The target was the Mth938 domain-containing protein.

Target sequence: MTSPTVKALSWGIMEIPDVGNGKDFKLWPGGGREWNWGETGTRHRPGIQVSDIEELITKGATVVVLSRGFENKLRVDAGVLDYLADKNVSVHIAATPEAVTMYNSLAGTTLVGGLFHSTC

Starting binder, a nanobody (both chains numbered sequentially): QVQLVESGGSLVQPGGSLRLSCAASGRTFSIFIFGWFRQAPGKEREFVAAIKLSDGSTNYADSAKGRFTLSRDNTKNTVYLQMNSLKPDDTAVYYCAATPLIEFSPDDEDYAYWGQGTQVTVSS

The two are predicted to dock like this:
């Protein structure tokens, strides 16, 4: 089961073959979808929440990559790190260009999931 | 439970040396960056230096360059800050912190885990 890769990235747009094109995405082994922050009430602060991550874990991710946006405005809520540690899931956090690079490097060989935000 | 425990802080004469340790436990830290921060009384907490546990690469604040050296022991999830040529201005509580960020950051808000600190005092 292979995680989809990000083909192109620019401000406000990510192109992900087999998943779609858009601003924000959840990706997991075998698939992905657009990520709507309203589903969980996510905001830039306190940031990505456990409720945003749970789907990646349910879909089989053993490594997750979390992007903070191009300008690092998106935070990661403190509970996420502990949640992932409890599930024995490795985590990488970076600005979106570096996050995409890391994610794509893992997608061929690991069960990697990711949350991506392509604006600030 | 994740813990970062600093040790090695003490009172030292100007020009002296100290070695601080930070031992991490309670989760896997192999891809984490470990940073040292310090806070003198009445001042903001400031970045000192950071090391990637994975490859040993380092990043130093200007105040630390040439005098302080970071190292790591991956087998113990421990980082060390060797501080030489200490000055009274180095007097502070030194904190160890850890972050899963891929790239170095001098911003204390980017670090998720923190120790309780160890006091370094350089007599004047």
């Amino acid at each position: 089961m292979t995680s989809p890769t990000v083909k192109a990235l620019s401000w406000g747009i990510m192109e992900i073959p087999d998943v779609g094109n858009g601003k924000d995405f959840k990706l997991w082994p075998g698939g992905g979808r657009e990520w709507n922050w309203g589903e969980t009430g996510t905001r830039h602060r306190p940031g990505i929440q456990v409720s945003d991550i749970e789907e990646l874990i349910t879909k089989g991710a053993t490594v997750v990559v979390l992007s903070r946006g191009f300008e690092n405005k998106l935070r990661v809520d403190a509970g996420v790190l502990d949640y992932l540690a409890d599930k024995n899931v490795s985590v990488h956090i970076a600005a979106t260009p570096e996050a995409v690079t890391m994610y794509n490097s893992l997608a061929g060989t690991t069960l990697v999931g990711g949350l991506f935000h392509s604006t600030c | 439970q994740v813990q970062l425990v600093e040790s090695g802080g003490s009172l030292v004469q100007p020009g002296g040396s100290l070695r601080l340790s930070c031992a991490a436990s309670g989760r896997t830290f192999s891809i984490f960056i470990f940073g040292w921060f310090r806070q003198a009384p009445g001042k903001e907490r400031e970045f000192v230096a950071a090391i990637k546990l994975s490859d040993g690469s380092t990043n130093y604040a200007d105040s630390a360059k040439g005098r302080f050296t970071l190292s790591r022991d991956n087998t113990k999830n421990t980082v060390y800050l060797q501080m030489n040529s200490l000055k009274p201005d180095d007097t502070a509580v030194y904190y160890c912190a850890a972050t899963p960020l891929i790239e170095f950051s001098p911003d204390d808000e980017d670090y998720a885990y923190w120790g309780q600190g160890t006091q370094v005092t350089v007599s004047s």

Every structure and every effect on binding described here was predicted by computation, and none was measured.

The first design carried Leu101Gly, in the binder's CDR3 loop, where the leucine had rested against target Ile93. After this edit, the binder was predicted to hold the target more loosely than its parent, the starting sequence. No reliable bound structure emerged. Glycine probably gave up a hydrophobic contact and also made the loop more flexible. The parent, meaning the best design so far, stayed unchanged.

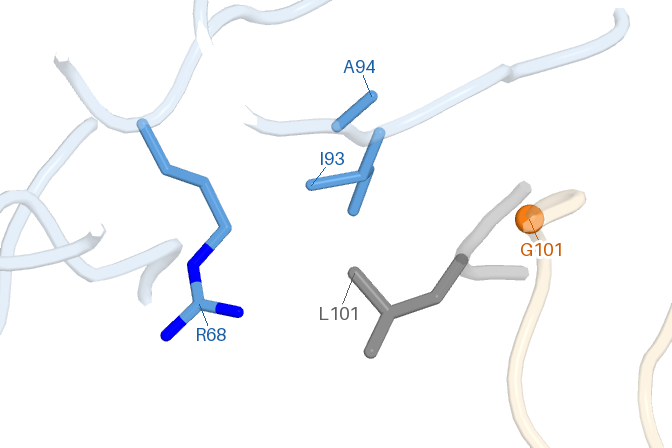
Leu101Gly overlaid on the parent's pose, with the old side chain in gray, the new residue in orange, and target Arg68, Ile93 and Ala94 in blue. Throughout, dashed lines are the polar contacts of just the one model drawn; some don't hold up in repeat predictions, and the text doesn't count them.

Arg27Tyr replaced a CDR1 arginine that hydrogen-bonded to the backbone of target Leu81 and lay against target Ala85. The predicted binding outlook was negative, and the edit was dropped. The variant could not be placed on the target with confidence. A rigid aromatic ring may have been a poor substitute for a slender, flexible side chain at this site.

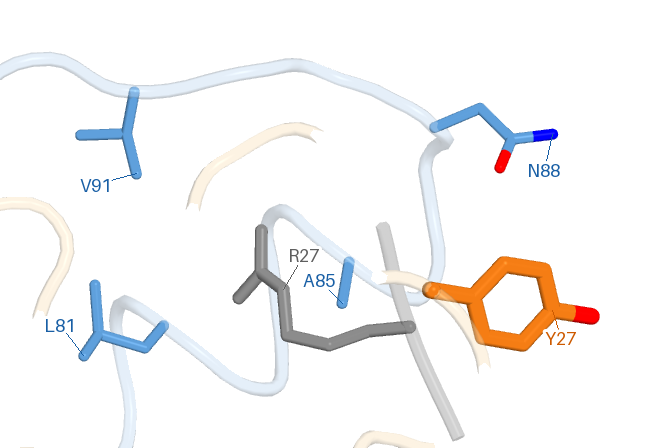
Arg27Tyr, shown with target Leu81, Ala85, Asn88 and Val91.

The Asp110Ile variant was built from the parent, in which this CDR3 aspartate formed salt bridges with target Arg68 and Arg75. Toward the target, it was predicted to be the weaker binder, and it was set aside. Its binding mode was uncertain. Isoleucine cannot pair with a positive charge, so the two arginines were presumably left without their partner.

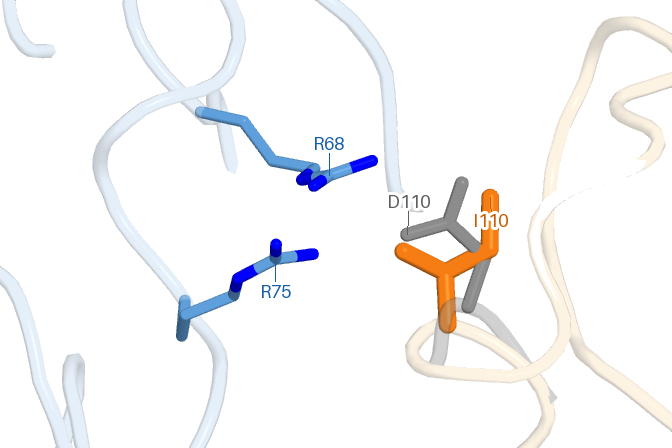
Asp110Ile overlaid on the parent's pose, beside target Arg68 and Arg75.

Glu103Ser altered a CDR3 glutamate that touched target Glu98, an arrangement that put two negative charges close together. Were the binder to take on this edit, the expected result would be an improvement in binding. In the model, the serine hydrogen-bonded to target Glu98. A small neutral hydroxyl had probably turned a repulsion into a favorable polar contact. This design became the parent.

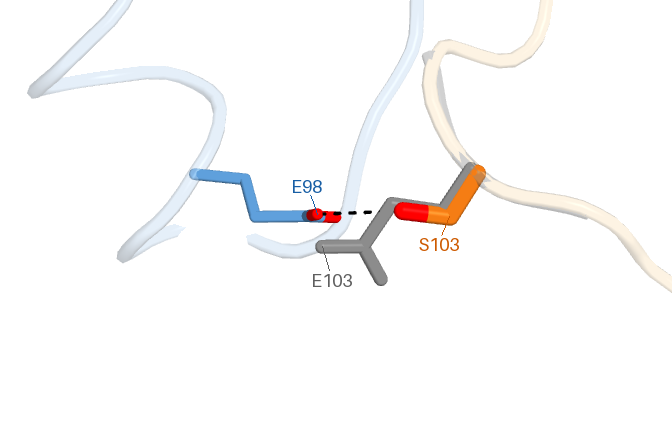
Glu103Ser, shown with target Glu98.

Asp110Glu lengthened the CDR3 side chain that paired with target Arg68 and Arg75, while keeping its charge. The prediction: a far worse binder. No dependable complex was obtained, and the aspartate was retained. The result suggested that negative charge alone was insufficient, and that one extra methylene could misplace the carboxylate or make it costlier to hold still.

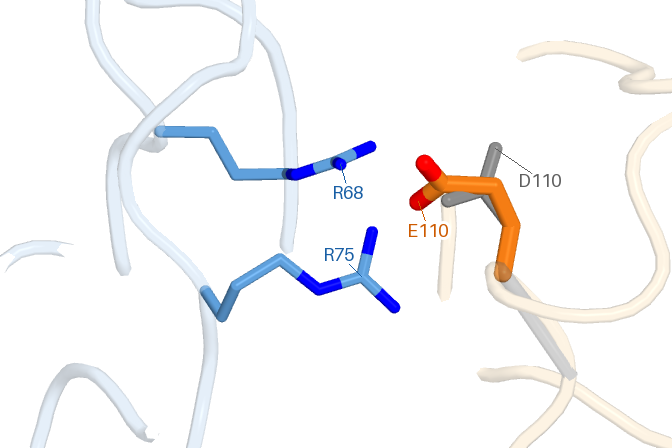
Asp110Glu superimposed on the parent's pose, with target Arg68 and Arg75.

Pro100Val changed a CDR3 proline that sat against target Leu81 and Ile93 and shared a main-chain hydrogen bond with the latter. Its computed effect was strongly unfavorable for binding, and it was not kept. The variant's contacts could not be assigned reliably. Valine is also hydrophobic, but it branches close to the backbone and may have crowded a spot where the two main chains met.

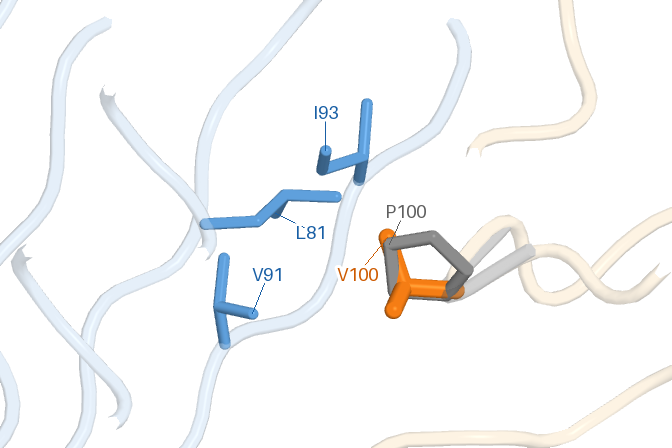
Pro100Val, shown with target Leu81, Val91 and Ile93.

Leu101Asp put an acid in place of the CDR3 leucine that contacted target Ile93. After the edit, the binder was predicted to hold on far more loosely than the parent, so the leucine stayed. The bound arrangement was unresolved. Since glycine had also fared poorly, the likely common cause was loss of the nonpolar contact, perhaps compounded here by the cost of partly burying a charge.

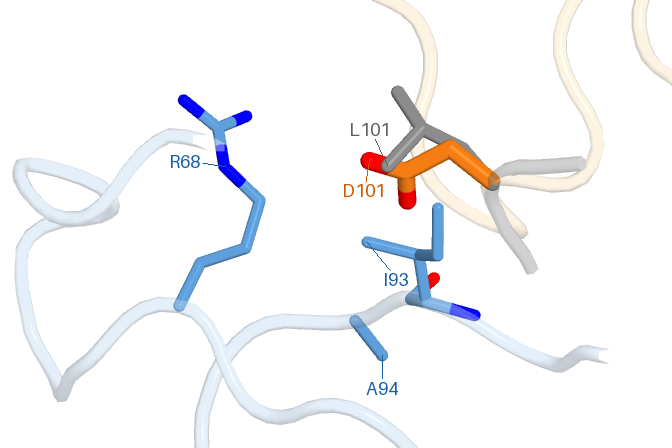
Leu101Asp, shown with target Arg68, Ile93 and Ala94.

Tyr113Leu replaced a CDR3 tyrosine that leaned on target Leu81 and hydrogen-bonded to target Asp82. The modelled outlook for binding was strongly negative, and the parent was retained. No trustworthy placement was found. Leucine offers neither the broad ring nor the hydroxyl of tyrosine, and either loss could have mattered.

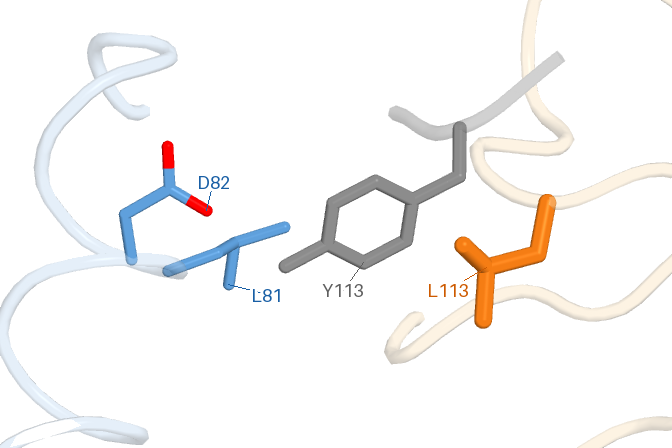
Tyr113Leu, shown with target Leu81 and Asp82.

The Glu109Thr variant was built from the same parent, whose CDR3 glutamate made a salt bridge with target Arg45. It was predicted to be much the weaker binder and was discarded. Its position on the target was uncertain. Threonine, being short and uncharged, probably could not replace the ion pair with this arginine-rich part of the target.

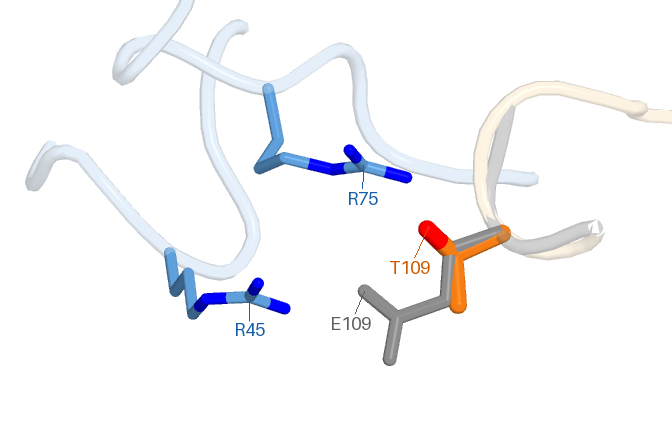
Glu109Thr overlaid on the parent's pose, beside target Arg45 and Arg75.

Ile102Met edited a CDR3 isoleucine that nestled against target His92, Ala94 and Met102, with a main-chain hydrogen bond to target Ile93. Were the binder to adopt it, essentially no change in binding would be expected. The new methionine kept all these contacts and also reached target Glu98. The site appeared to accept either hydrophobic side chain, and the added contact brought no evident benefit. Isoleucine was retained.

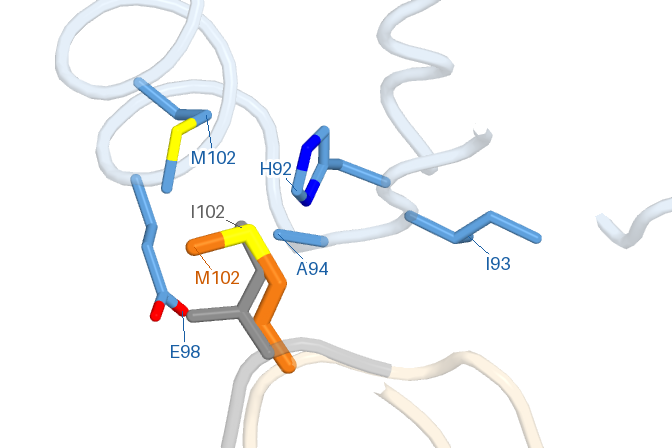
Binder edit Ile102Met, shown with target His92, Ile93, Ala94, Glu98 and Met102.

Ile31Lys introduced a positive charge in CDR1, where the isoleucine only grazed target Val91. The computed outcome: a far worse binder, which was not carried forward. No reliable complex emerged, and so slight an original contact did not explain so large a loss. The isoleucine may have helped to shape the loop, or the charge may have been poorly accommodated.

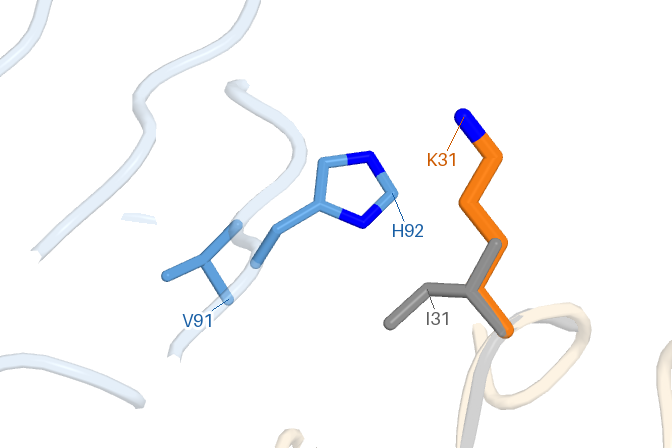
Ile31Lys superimposed on the parent's pose, with target Val91 and His92.

Ala112Leu enlarged a CDR3 alanine that made only marginal contact with target Leu81. The predicted effect was unfavorable for binding, and alanine was kept. The new leucine did pack against target Leu81, so the contacts alone did not account for the loss. Its bulk may have strained the fit of neighboring binder residues.

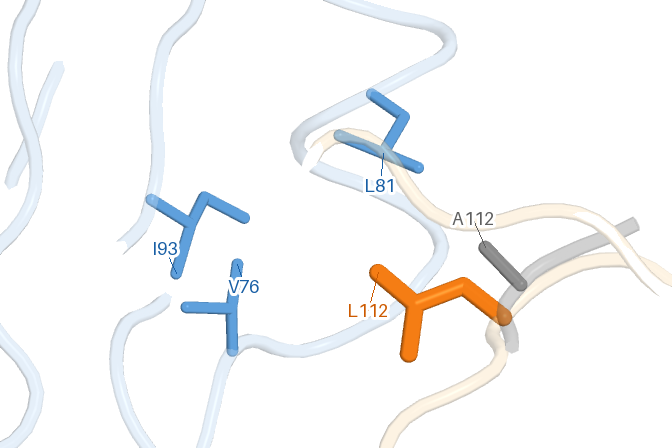
Ala112Leu, shown with target Val76, Leu81 and Ile93.

Pro100Ala removed the ring of the CDR3 proline that touched target Leu81 and Ile93 and hydrogen-bonded to the Ile93 backbone. After this edit, the binder was predicted to hold the target more tightly than the parent did. Alanine kept both the main-chain bond and the packing with target Ile93, but no longer touched Leu81. Contacts also shifted in CDR1: binder Arg27 moved its hydrogen bond from the backbone of target Leu81 to that of Ala85, and binder Phe29 came to rest on target Ala85 and Asn88. Given the loss with valine, a smaller residue here probably let both loops settle better on the target. This design became the parent.

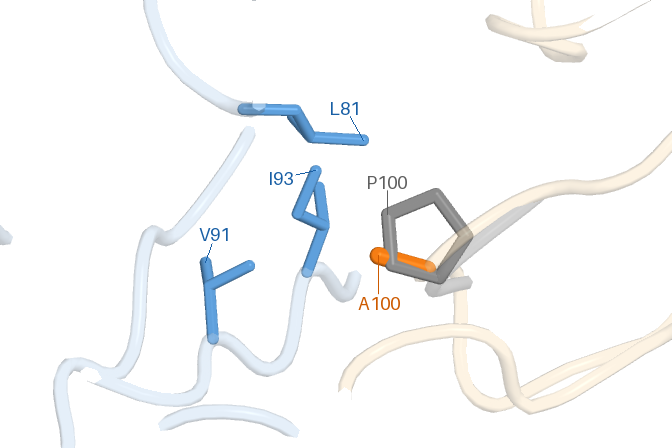
Pro100Ala, shown with target Leu81, Val91 and Ile93.

Arg27Glu reversed the charge of the CDR1 arginine, which now lay against target Ala85 and hydrogen-bonded to its backbone and to target Asn88. The predicted binding outlook was neutral, and the parent stayed. Glutamate kept the packing on Ala85 but made neither hydrogen bond, while binder Phe32 gained a contact with target His92. That gain may have offset the losses; in any case, a positive charge did not seem essential here.

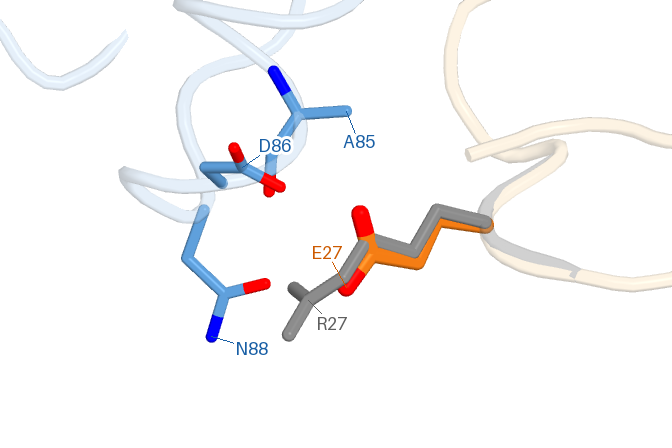
Arg27Glu, shown with target Ala85, Asp86 and Asn88.

The Arg27Lys variant was built from the same parent, replacing the arginine that engaged target Ala85 and Asn88. Toward the target, it was predicted to be the stronger binder. Lysine reproduced the packing and both hydrogen bonds, so the contacts did not explain the gain. With tyrosine unfavorable in an earlier parent and glutamate neutral, a slim, flexible hydrogen-bond donor may simply have fitted most easily. The edit was carried forward into the new parent.

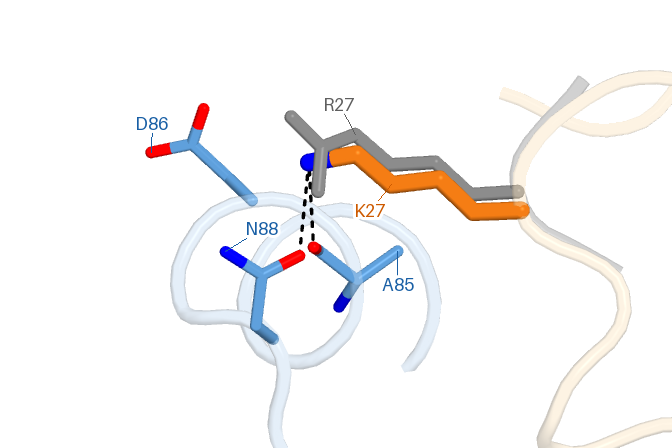
Arg27Lys, shown with target Ala85, Asp86 and Asn88.

Asp110Glu was made again in this parent, where the CDR3 aspartate still paired with target Arg68 and Arg75. Were the binder to take on the edit here, the expected result would be a loss of binding. Glutamate formed both salt bridges in the model, so no missing contact accounted for the loss. As before, the longer side chain may have paid a price in geometry or flexibility. Aspartate was retained.

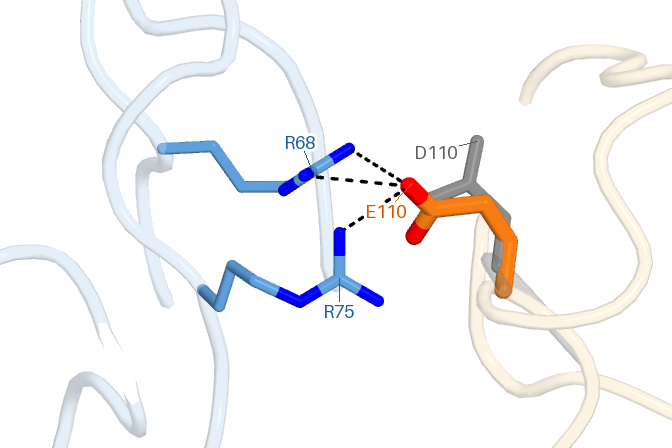
Asp110Glu, shown with target Arg68 and Arg75.

Phe29His exchanged one ring for another in CDR1, where the phenylalanine lay across target Ala85, Asn88, Val89 and Ser90. The prediction: a far worse binder. Histidine still touched target Ala85 and Ser90 but lost Asn88 and Val89, while binder Ala100 picked up a contact with target Leu81. The smaller, more polar ring probably covered this patch less effectively, and the edit was dropped.

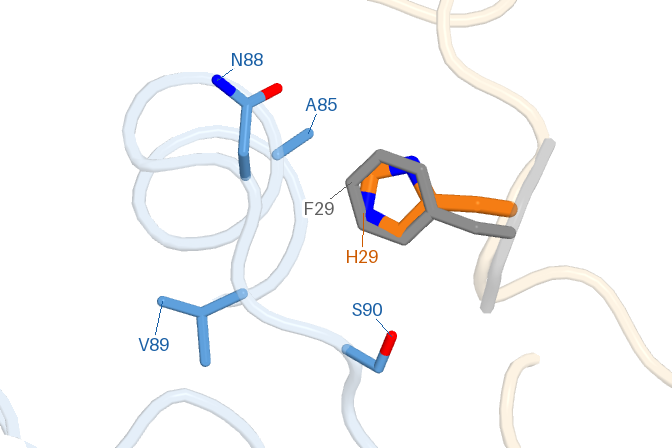
Phe29His, shown with target Ala85, Asn88, Val89 and Ser90.

Ser30Gln extended a CDR1 serine that hydrogen-bonded to the backbone of target Val91. Its computed effect was strongly unfavorable for binding, and serine was kept. Glutamine preserved that bond, added another to the backbone of target Val89 and touched target Ala85, but binder Phe29 lost its contact with Val89. These changes did not readily explain so large a loss, although the longer side chain may have intruded on the neighboring phenylalanine.

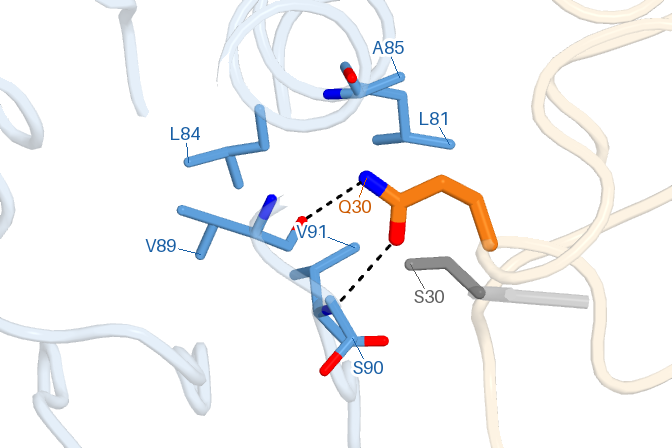
Ser30Gln, shown with target Leu81, Leu84, Ala85, Val89, Ser90 and Val91.

The best design overall was Arg27Lys+Pro100Ala+Glu103Ser. It was predicted to bind far better than the starting nanobody, and its interface was modelled with confidence.

Final sequence: QVQLVESGGSLVQPGGSLRLSCAASGKTFSIFIFGWFRQAPGKEREFVAAIKLSDGSTNYADSAKGRFTLSRDNTKNTVYLQMNSLKPDDTAVYYCAATALISFSPDDEDYAYWGQGTQVTVSS

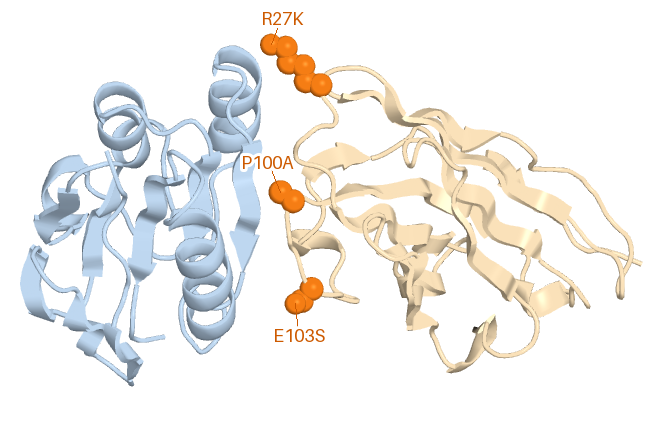
The whole final complex, with the target in pale blue, the binder in pale orange and the side chains of Arg27Lys+Pro100Ala+Glu103Ser as orange spheres.

Taken together, the predictions favored a CDR3 that paired its backbone with target Ile93 through binder positions 100 and 102. In the binder, this stretch did best with a small alanine at 100, a hydrophobic leucine at 101, isoleucine or methionine at 102, and a neutral serine at 103 facing target Glu98. Further along, binder Glu109 and the short Asp110 met target Arg45, Arg68 and Arg75, while a small Ala112 and an aromatic Tyr113 on the binder suited the surface around target Leu81. In CDR1, the predictions favored lysine at 27 beside target Ala85 and Asn88, phenylalanine at 29 across the adjoining patch, serine at 30 against the backbone of target Val91, and retention of isoleucine at 31.

The predictions disfavored an acid at binder position 103, loss of either acid at 109 or 110, and lengthening of the one at 110. They also weighed against valine at 100, glycine or aspartate at 101, tyrosine at 27, lysine at 31, and smaller substitutes for the rings at 29 and 113. Extra bulk at 30 or 112 lowered predicted binding even though it added contacts, which suggested that this target rewarded a close fit more than a longer reach.